# Nanobody design against a Clostridium DUF3168 domain-containing protein

Target sequence: MRKQLRKDLSDDRILNKCDGGIHYLHKKENVQFKNTYIEYEIIEHIGNQYFGDNRGVDEYVIQVDVFTKGSFVEISEAILNVMEEKGYLFINDYDAYENETELYSYKVKFRYYKNRR

Starting nanobody, numbered sequentially like the target: QVQLVESGGGSVQAGGSLRLSCAASGTTSSIKSMGWFRQAPGKEREGVAALFTANDFTYYADSVKGRFTVSLDNAKNTVYLQMNSLKPEDTALYYCAANTRAILLGGVSASELYWGQGTQVTVSA

Predicted structure:
């Protein structure tokens, strides 16, 4: 799932709007950015058998965080559109301001299902 | 609120086909997942098939894989169950169900779902 999530987020509609790139869990301190970067994580993974399926289903909850010195309006819309197109299910989002880094942030959660093989 | 109305049930001989329909009305834009459960006499209600309205993910019980197909017409807010190669074991009351959360139908309690009244499917040998 981690490789698939990185691949799905590495869409030009997103990458063209984040000069600092995309980073799993945390951007390393030595990675520079001018305006905008993204952090992402898998916050929950549950394996379930709902309908008597012997193989079952994998359920993931993921979070995508935008950090920016400017506006996150265009990149947040790009993330929502790209992730919906790729089959991710919107849960919620919210806007914040990070006092310690003086960055605006946009945080969104998605749910994603995979049939086990 | 959401209301669900099933149709298409009936009697058929083994090997036959039926197509169930479930039309949603009310606040249908709030529906995130739809699908089908069934209950045979003396048995617990079981999930049959489910999908999401926002993607093309589908999920089936092992007992129906390859024989049943769930599909959605988003414009009509109608979910279908195409049932082929029917067996006597498929005899049950079939229920349409809907979830306003983006969670697979089997992943929440029955009390959190919207339910139709059911349509009877009877498969004779």
């Amino acid at each position: 799932m981690r490789k698939q999530l990185r691949k799905d987020l590495s869409d030009d509609r997103i990458l063209n709007k984040c000069d600092g790139g995309i980073h799993y869990l945390h951007k390393k301190e030595n990675v520079q950015f001018k305006n905008t970067y993204i952090e992402y994580e898998i916050i929950e993974h549950i394996g379930n058998q709902y309908f008597g399926d012997n193989r079952g289903v994998d359920e993931y909850v993921i979070q995508v965080d935008v950090f920016t010195k400017g506006s996150f309006v265009e990149i947040s819309e790009a993330i929502l559109n790209v992730m919906e197109e790729k089959g991710y299910l919107f849960i919620n989002d919210y806007d914040a301001y990070e006092n310690e880094t003086e960055l605006y942030s946009y945080k969104v959660k998605f749910r994603y299902y995979k049939n086990r093989r | 609120q959401v209301q669900l109305v099933e149709s298409g049930g009936g009697s058929v001989q083994a090997g036959g086909s039926l197509r169930l329909s479930c039309a949603a009305s009310g606040t249908t834009s709030s529906i995130k997942s739809m699908g089908w459960f069934r209950q045979a006499p003396g048995k617990e209600r079981e999930g049959v098939a489910a999908l999401f309205t926002a993607n093309d993910f589908t999920y089936y019980a092992d007992s129906v894989k390859g024989r049943f197909t769930v599909s959605l017409d988003n414009a009509k807010n109608t979910v279908y169950l195409q049932m082929n190669s029917l067996k006597p074991e498929d005899t049950a009351l079939y229920y349409c169900a809907a979830n306003t959360r983006a969670i697979l139908l089997g992943g929440v309690s029955a009390s959190e779902l919207y339910w139709g009244q059911g349509t009877q499917v009877t498969v004779s040998a």

All structures and effects here are computed from structure predictions, not measured.

## F52L/A54S/I103R

F52L/A54S/I103R appears to impair predicted binding. In CDR2, binder F52 lies against target L89 and Y113, whereas leucine reaches only L89; serine at 54, like alanine, just grazes L89. In CDR3, R103 gains a salt bridge to target E59 but puts its positive charge beside target R111. Binder A102 also loses L89. The lost packing may outweigh the new bridge, and the starting design remains the running best.

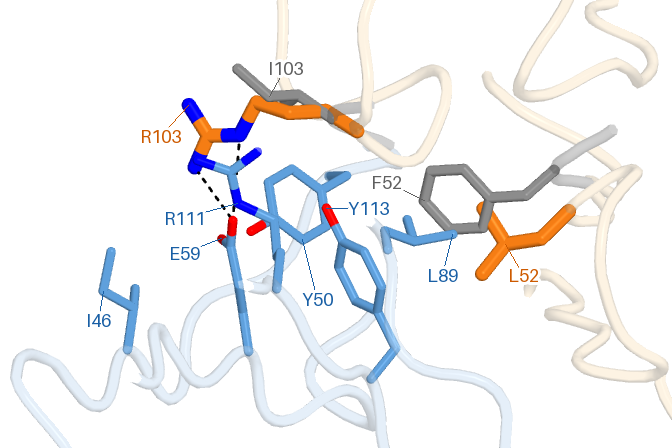
I103R and F52L near target E59, L89, R111 and Y113, with old side chains gray, new ones orange and target residues blue. Here and below, any dashes link polar atoms that lie close in one sampled model; the discussion ignores those that don't recur across predictions.

## A54S/I103R/G107S

Predicted binding after A54S/I103R/G107S is tentatively reduced. Binder S107 in CDR3 rests on target Y50, which glycine only brushed, and S54 changes little. R103 lies against target R111, this time without the E59 bridge, so uncompensated repulsion is a possible cause. The mutations are dropped.

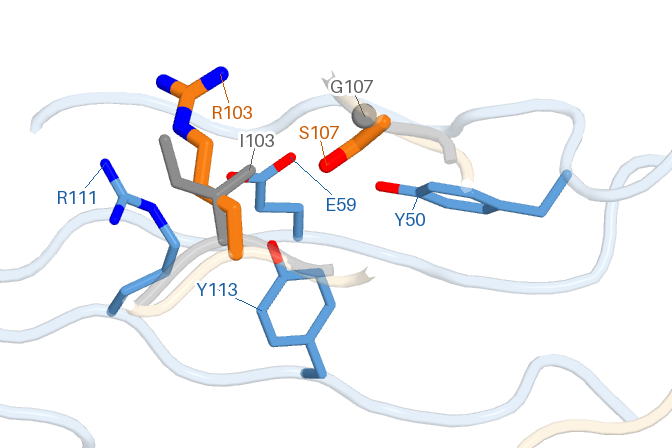
I103R and G107S with target Y50, E59, R111 and Y113.

## F57H/G106Y

Engineered into the running best, F57H/G106Y greatly loosens modelled binding, and no reliable complex emerges. Binder F57 in CDR2 normally covers target V57, Y113, K114 and N115, a strand surface that may suit the smaller, more polar histidine poorly. Tyrosine at 106 also adds bulk near target Y50 and F51. Neither is kept.

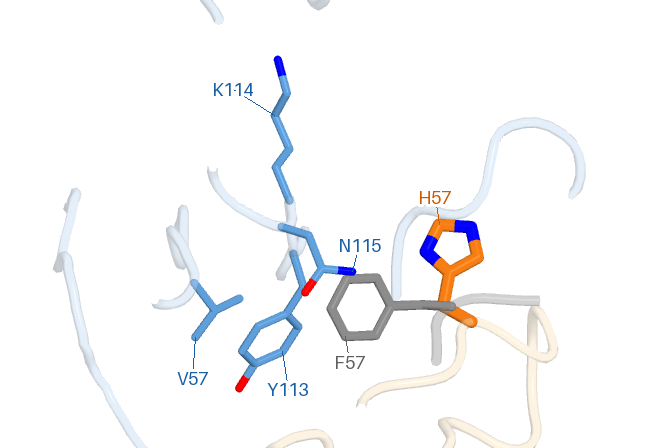
F57H laid onto the earlier design's pose, with target V57, Y113, K114 and N115.

## A50I/A102W

Predicted binding strength for A50I/A102W seems far lower than for the running best, with no dependable pose. Binder A50 touches target F51, while A102 touches target L89 and hydrogen-bonds through its backbone to R111. Since a methyl group already reaches the target at both sites, larger side chains may not fit. Both alanines stay.

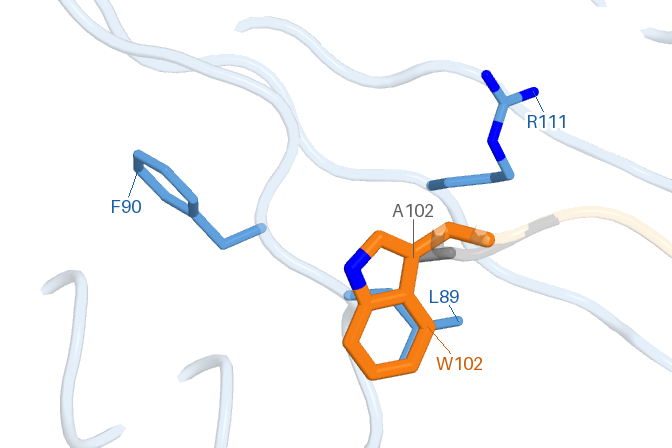
A102W with target L89, F90 and R111.

## A50Y/Y59S/G106Y

A50Y/Y59S/G106Y appears to impair predicted binding severely, leaving the nanobody's placement uncertain. Binder Y59 in CDR2 contacts target Y50, F51, D53 and V57 and hydrogen-bonds to the Y50 backbone. Serine is probably too short to cover that surface, and the new tyrosines could crowd target F51. The design is discarded.

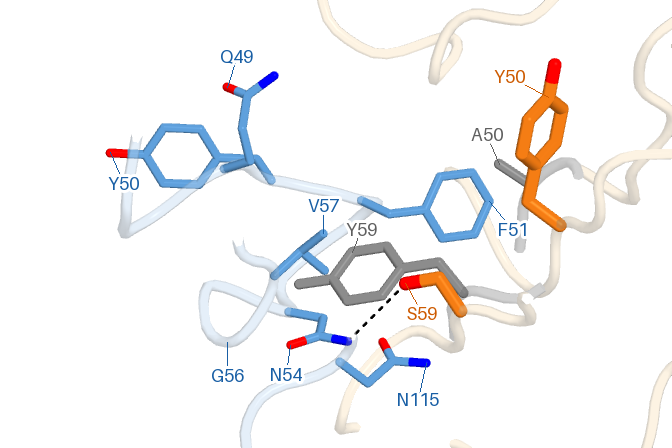
Y59S and A50Y with target Y50, F51 and V57.

## F57Y/T58V/L105A

Predicted binding after F57Y/T58V/L105A is tentatively much reduced, and the complex is unresolved. Tyrosine adds a hydroxyl to the binder ring that sat on target V57 and Y113. Binder T58 bonds to target N115 through its backbone, which valine could also do, and L105 only skims target F51. The hydroxyl is a plausible but unproven culprit, and all three mutations are dropped.

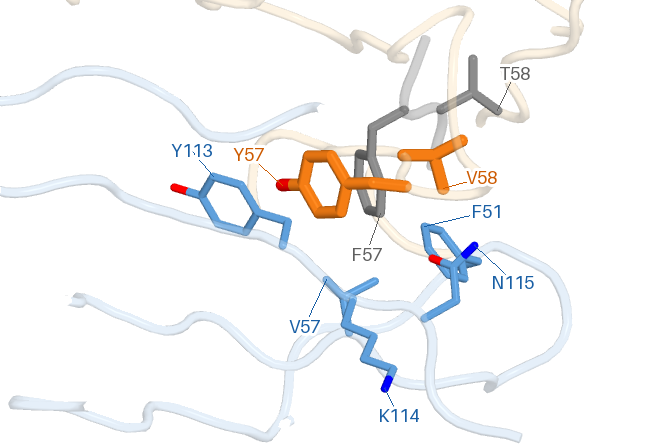
F57Y and T58V with target V57, Y113, K114 and N115.

## F52L/L104I

Introducing F52L/L104I loosens modelled binding. Binder L52 retains target L89 and Y113. Binder I104 in CDR3, like leucine, sits against target Y50 and Y113 and hydrogen-bonds to Y113 through its backbone. These unchanged contacts do not explain the decline, and the running best stands.

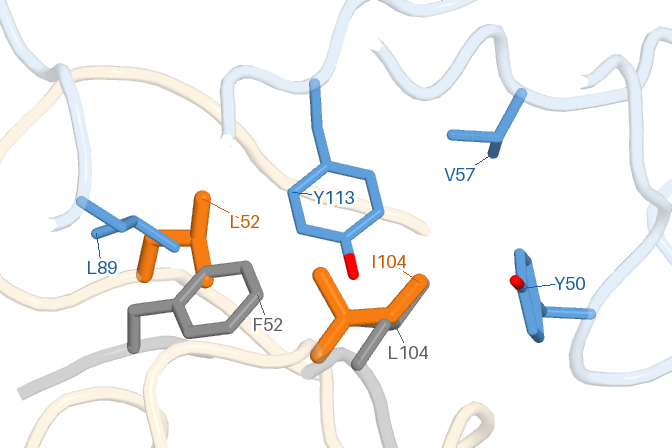
L104I and F52L with target Y50, V57, L89 and Y113.

## F57P/G107S

Predicted binding strength for F57P/G107S seems far below that of the running best, and no trustworthy pose is found. Proline removes the binder's ring from target V57 and Y113. It also constrains the backbone beside binder T58, possibly disturbing the bond to target N115. The share due to S107 is unknown, and neither is retained.

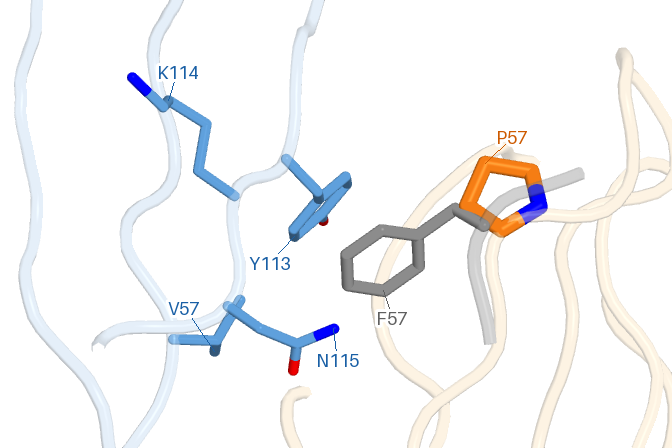
F57P laid onto the earlier design's pose, with target V57, Y113, K114 and N115.

## F52Y/G107L

F52Y/G107L appears to impair predicted binding sharply, with no convincing complex. A hydroxyl at binder 52 may be awkward against target L89 and Y113, while leucine at 107 fills the space beside target Y50 and restricts a backbone that glycine leaves flexible. Either could be responsible, so both are set aside.

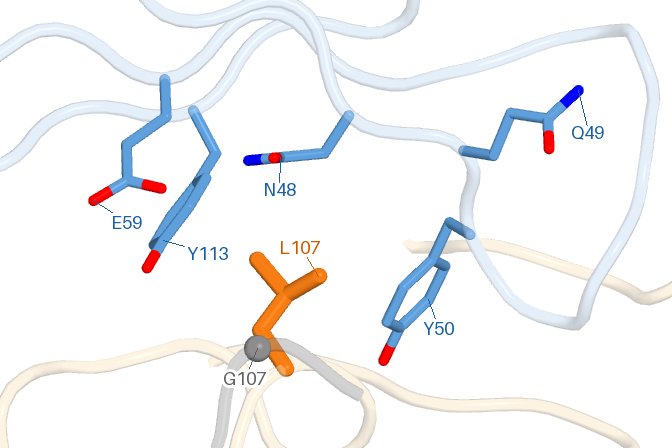
G107L with target N48, Y50 and Y113.

## T58V/Y59R/G107T

Predicted binding after T58V/Y59R/G107T is tentatively reduced. Binder V58 keeps the backbone bond to target N115. R59 still lies on target Y50, F51 and V57, but gives up D53 and trades the Y50 backbone bond for hydrogen bonds to N54. T107 meets target N48 and Y50, and binder R101 now approaches target R111. That repulsion may offset the new contacts, and the design is not kept.

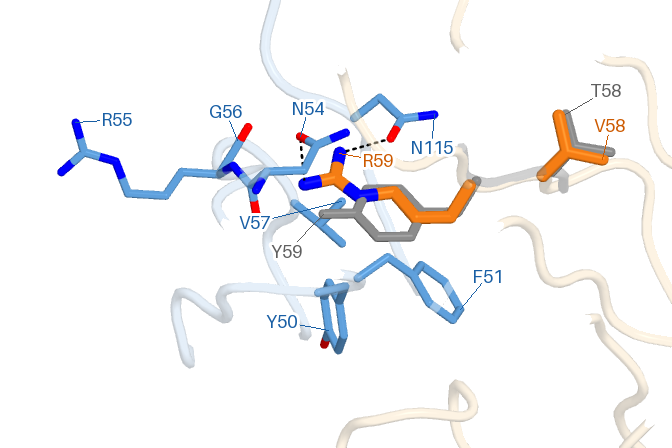
Y59R and T58V with target Y50, F51, N54, V57 and N115.

## Y59Q/G106K/G107A

Built into the running best, Y59Q/G106K/G107A greatly loosens modelled binding and yields no reliable placement. Glutamine offers a polar amide to the rings of target Y50 and F51, and the binder's CDR3 loses both neighboring glycines. Poorer hydrophobic contact or an altered loop could account for the result. None carries forward.

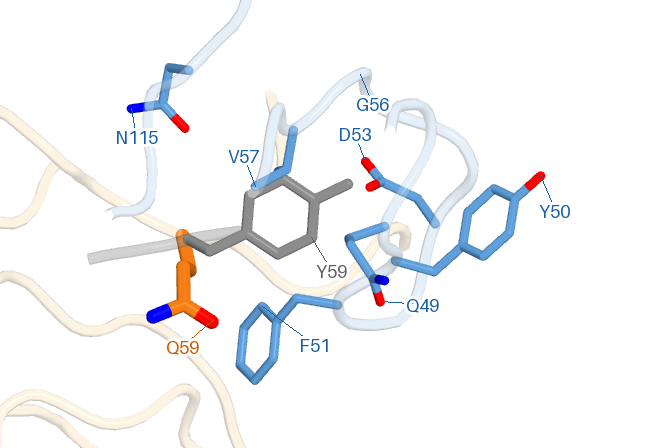
Y59Q with target Y50, F51, D53 and V57.

## I103L/G107L

Predicted binding strength for I103L/G107L seems far lower than for the running best. Binder L103 still leans on target R111, and L107 reaches target N48 and Y113. Binder D62 swaps a hydrogen bond to target N54 for a salt bridge to R55, and the binder L105 backbone bonds to target Y50. These contacts do not account for so large a loss. The pair is dropped.

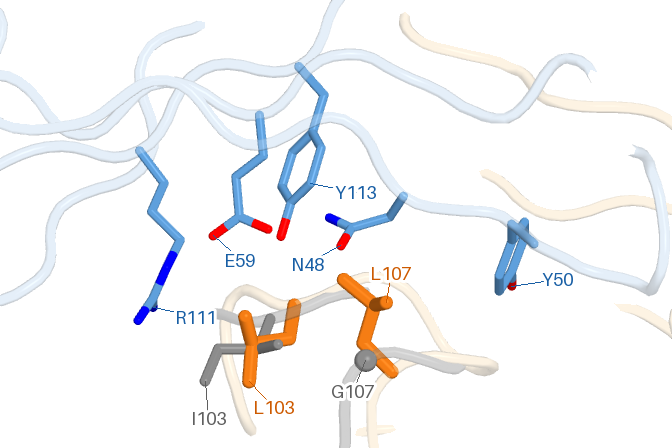
G107L and I103L with target N48, Y50, R111 and Y113.

## I103W/L104S/G107L

I103W/L104S/G107L appears to impair predicted binding heavily, and the pose is undetermined. Serine removes the binder's hydrophobic side chain from target Y50 and Y113, probably a costly change. Tryptophan adds bulk beside target R111, and leucine again replaces G107. The running best is unchanged.

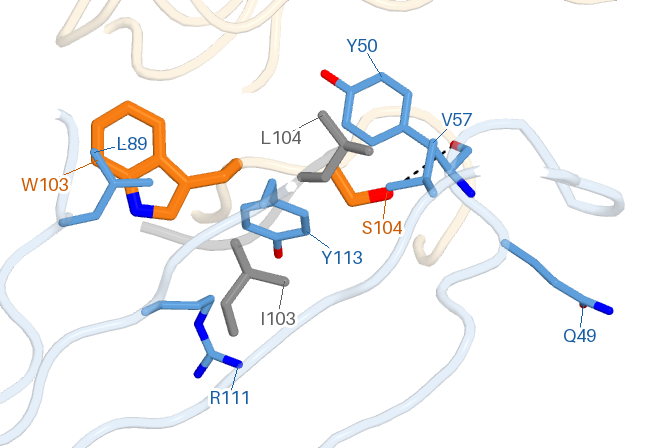
I103W and L104S with target Y50, L89, R111 and Y113.

## I103G/G107S/S111K

Predicted binding after I103G/G107S/S111K is tentatively much reduced. Binder G103 loses target R111 and only grazes Y113, while binder S107 and K111 make no lasting contact. Binder N55 gains target L89, but A102 loses it, framework F37 leaves target F51, and D62 loses a hydrogen bond to target N54. Such scattered losses suggest a shift across the interface. The design is discarded.

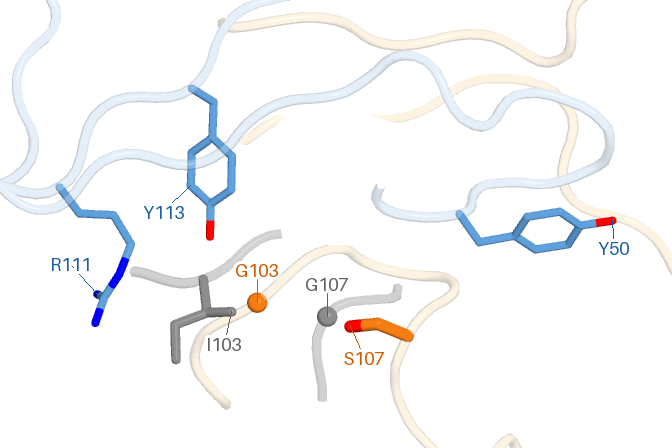
I103G and G107S with target Y50, R111 and Y113.

## F52P/A54E

Adding F52P/A54E greatly loosens modelled binding, leaving no credible complex. Proline may distort CDR2 and withdraw the binder's packing from target L89 and Y113. Glutamate at 54 would bring negative charge near target E84. Neither is kept.

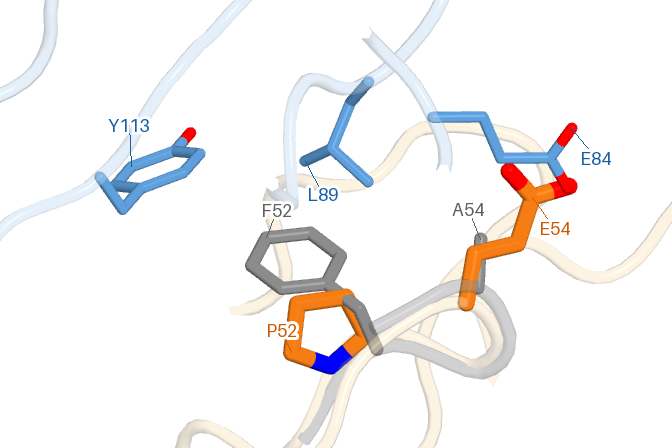
F52P and A54E laid onto the earlier design's pose, with target E84, L89 and Y113.

## F52I/N55G/Y59L

Predicted binding strength for F52I/N55G/Y59L seems higher than for the running best. Binder I52 retains target L89 and Y113. L59 keeps target Y50, F51 and D53, but loses V57 and the Y50 backbone bond. G55 gives up asparagine's hydrogen bond to target G87 and lightly touches E85 to G87, while binder I103 draws away from target R111.

The contacts alone do not explain the gain. Perhaps glycine relaxes the CDR2 turn while the aliphatic side chains preserve its hydrophobic face. All three mutations enter the new running best.

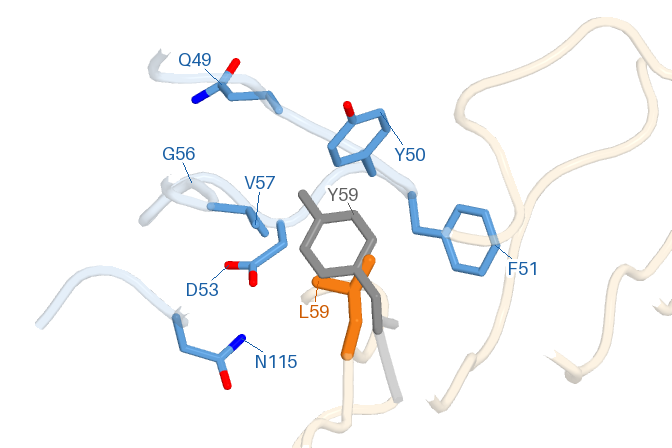
Y59L with target Y50, F51, D53 and V57.

## A54G/I103R

A54G/I103R appears to improve predicted binding further. Binder G54 skims target E84 through G87, where alanine brushed E84 and G87. R103 replaces a loosely touching isoleucine, packs against target R111 despite their like charges, and forms a salt bridge to target E59. Binder K32 in CDR1 gains a salt bridge to target E84, and I52 reaches target G87.

The same arginine and E59 bridge appeared in the unfavorable F52L/A54S/I103R design, so its value may depend on how CDR2 sits. Both mutations are kept, and neither can be credited alone.

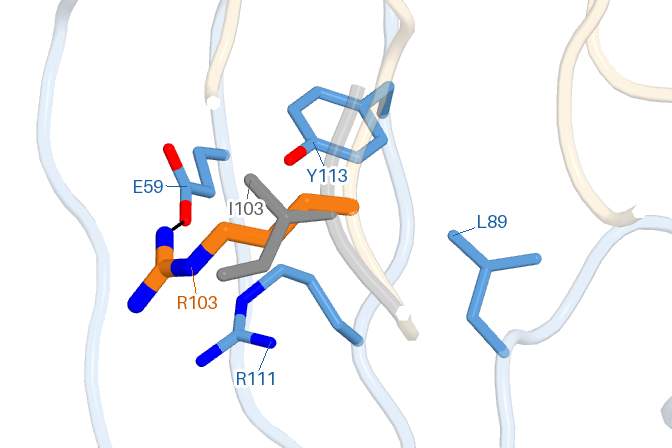
I103R with target E59, L89, R111 and Y113.

## The resulting design

The best design overall carries F52I/A54G/N55G/Y59L/I103R, with a confidently modelled interface and better predicted binding than the start.

Final sequence: QVQLVESGGGSVQAGGSLRLSCAASGTTSSIKSMGWFRQAPGKEREGVAALITGGDFTLYADSVKGRFTVSLDNAKNTVYLQMNSLKPEDTALYYCAANTRARLLGGVSASELYWGQGTQVTVSA

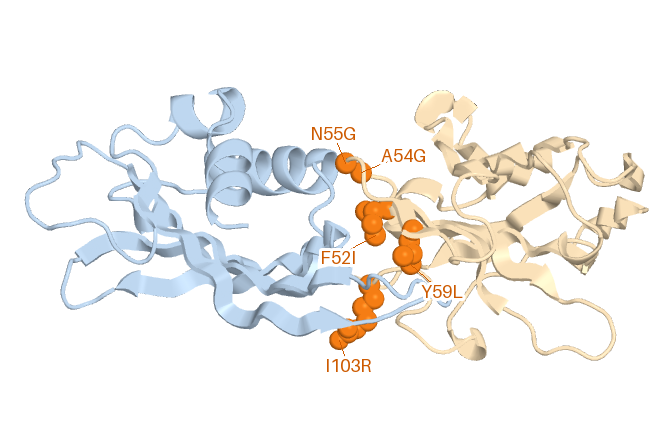
The whole final complex, with the target pale blue, the binder pale orange and side chains that differ from the start as orange spheres.

## What this target wants from a binder

The predictions favor hydrophobic cover for the target's Y50/F51 loop and the adjoining strands. Binder F37, A50, L59 and L105 meet target F51, and L104 lies against target Y50 and Y113. Binder F57 spans target V57 and Y113 to N115, while I52 and the small A102 cover target L89. The binder backbone at 58, 102 and 104 hydrogen-bonds to target N115, R111 and Y113, respectively.

Around this center, the favored design has glycines at binder 54 and 55, with the G55 backbone bonded to target E85. Binder K32, K65 and R103 pair with target E84, D53 and E59, and binder D62 hydrogen-bonds to target N54.

The predictions argue against replacing binder F57, L104, G106 or G107, enlarging A50 or A102, putting proline in CDR2 or a polar side chain at 59, and placing positive charge near target R111 without an acidic partner. Every design changes several residues, so these preferences are inferences from combinations.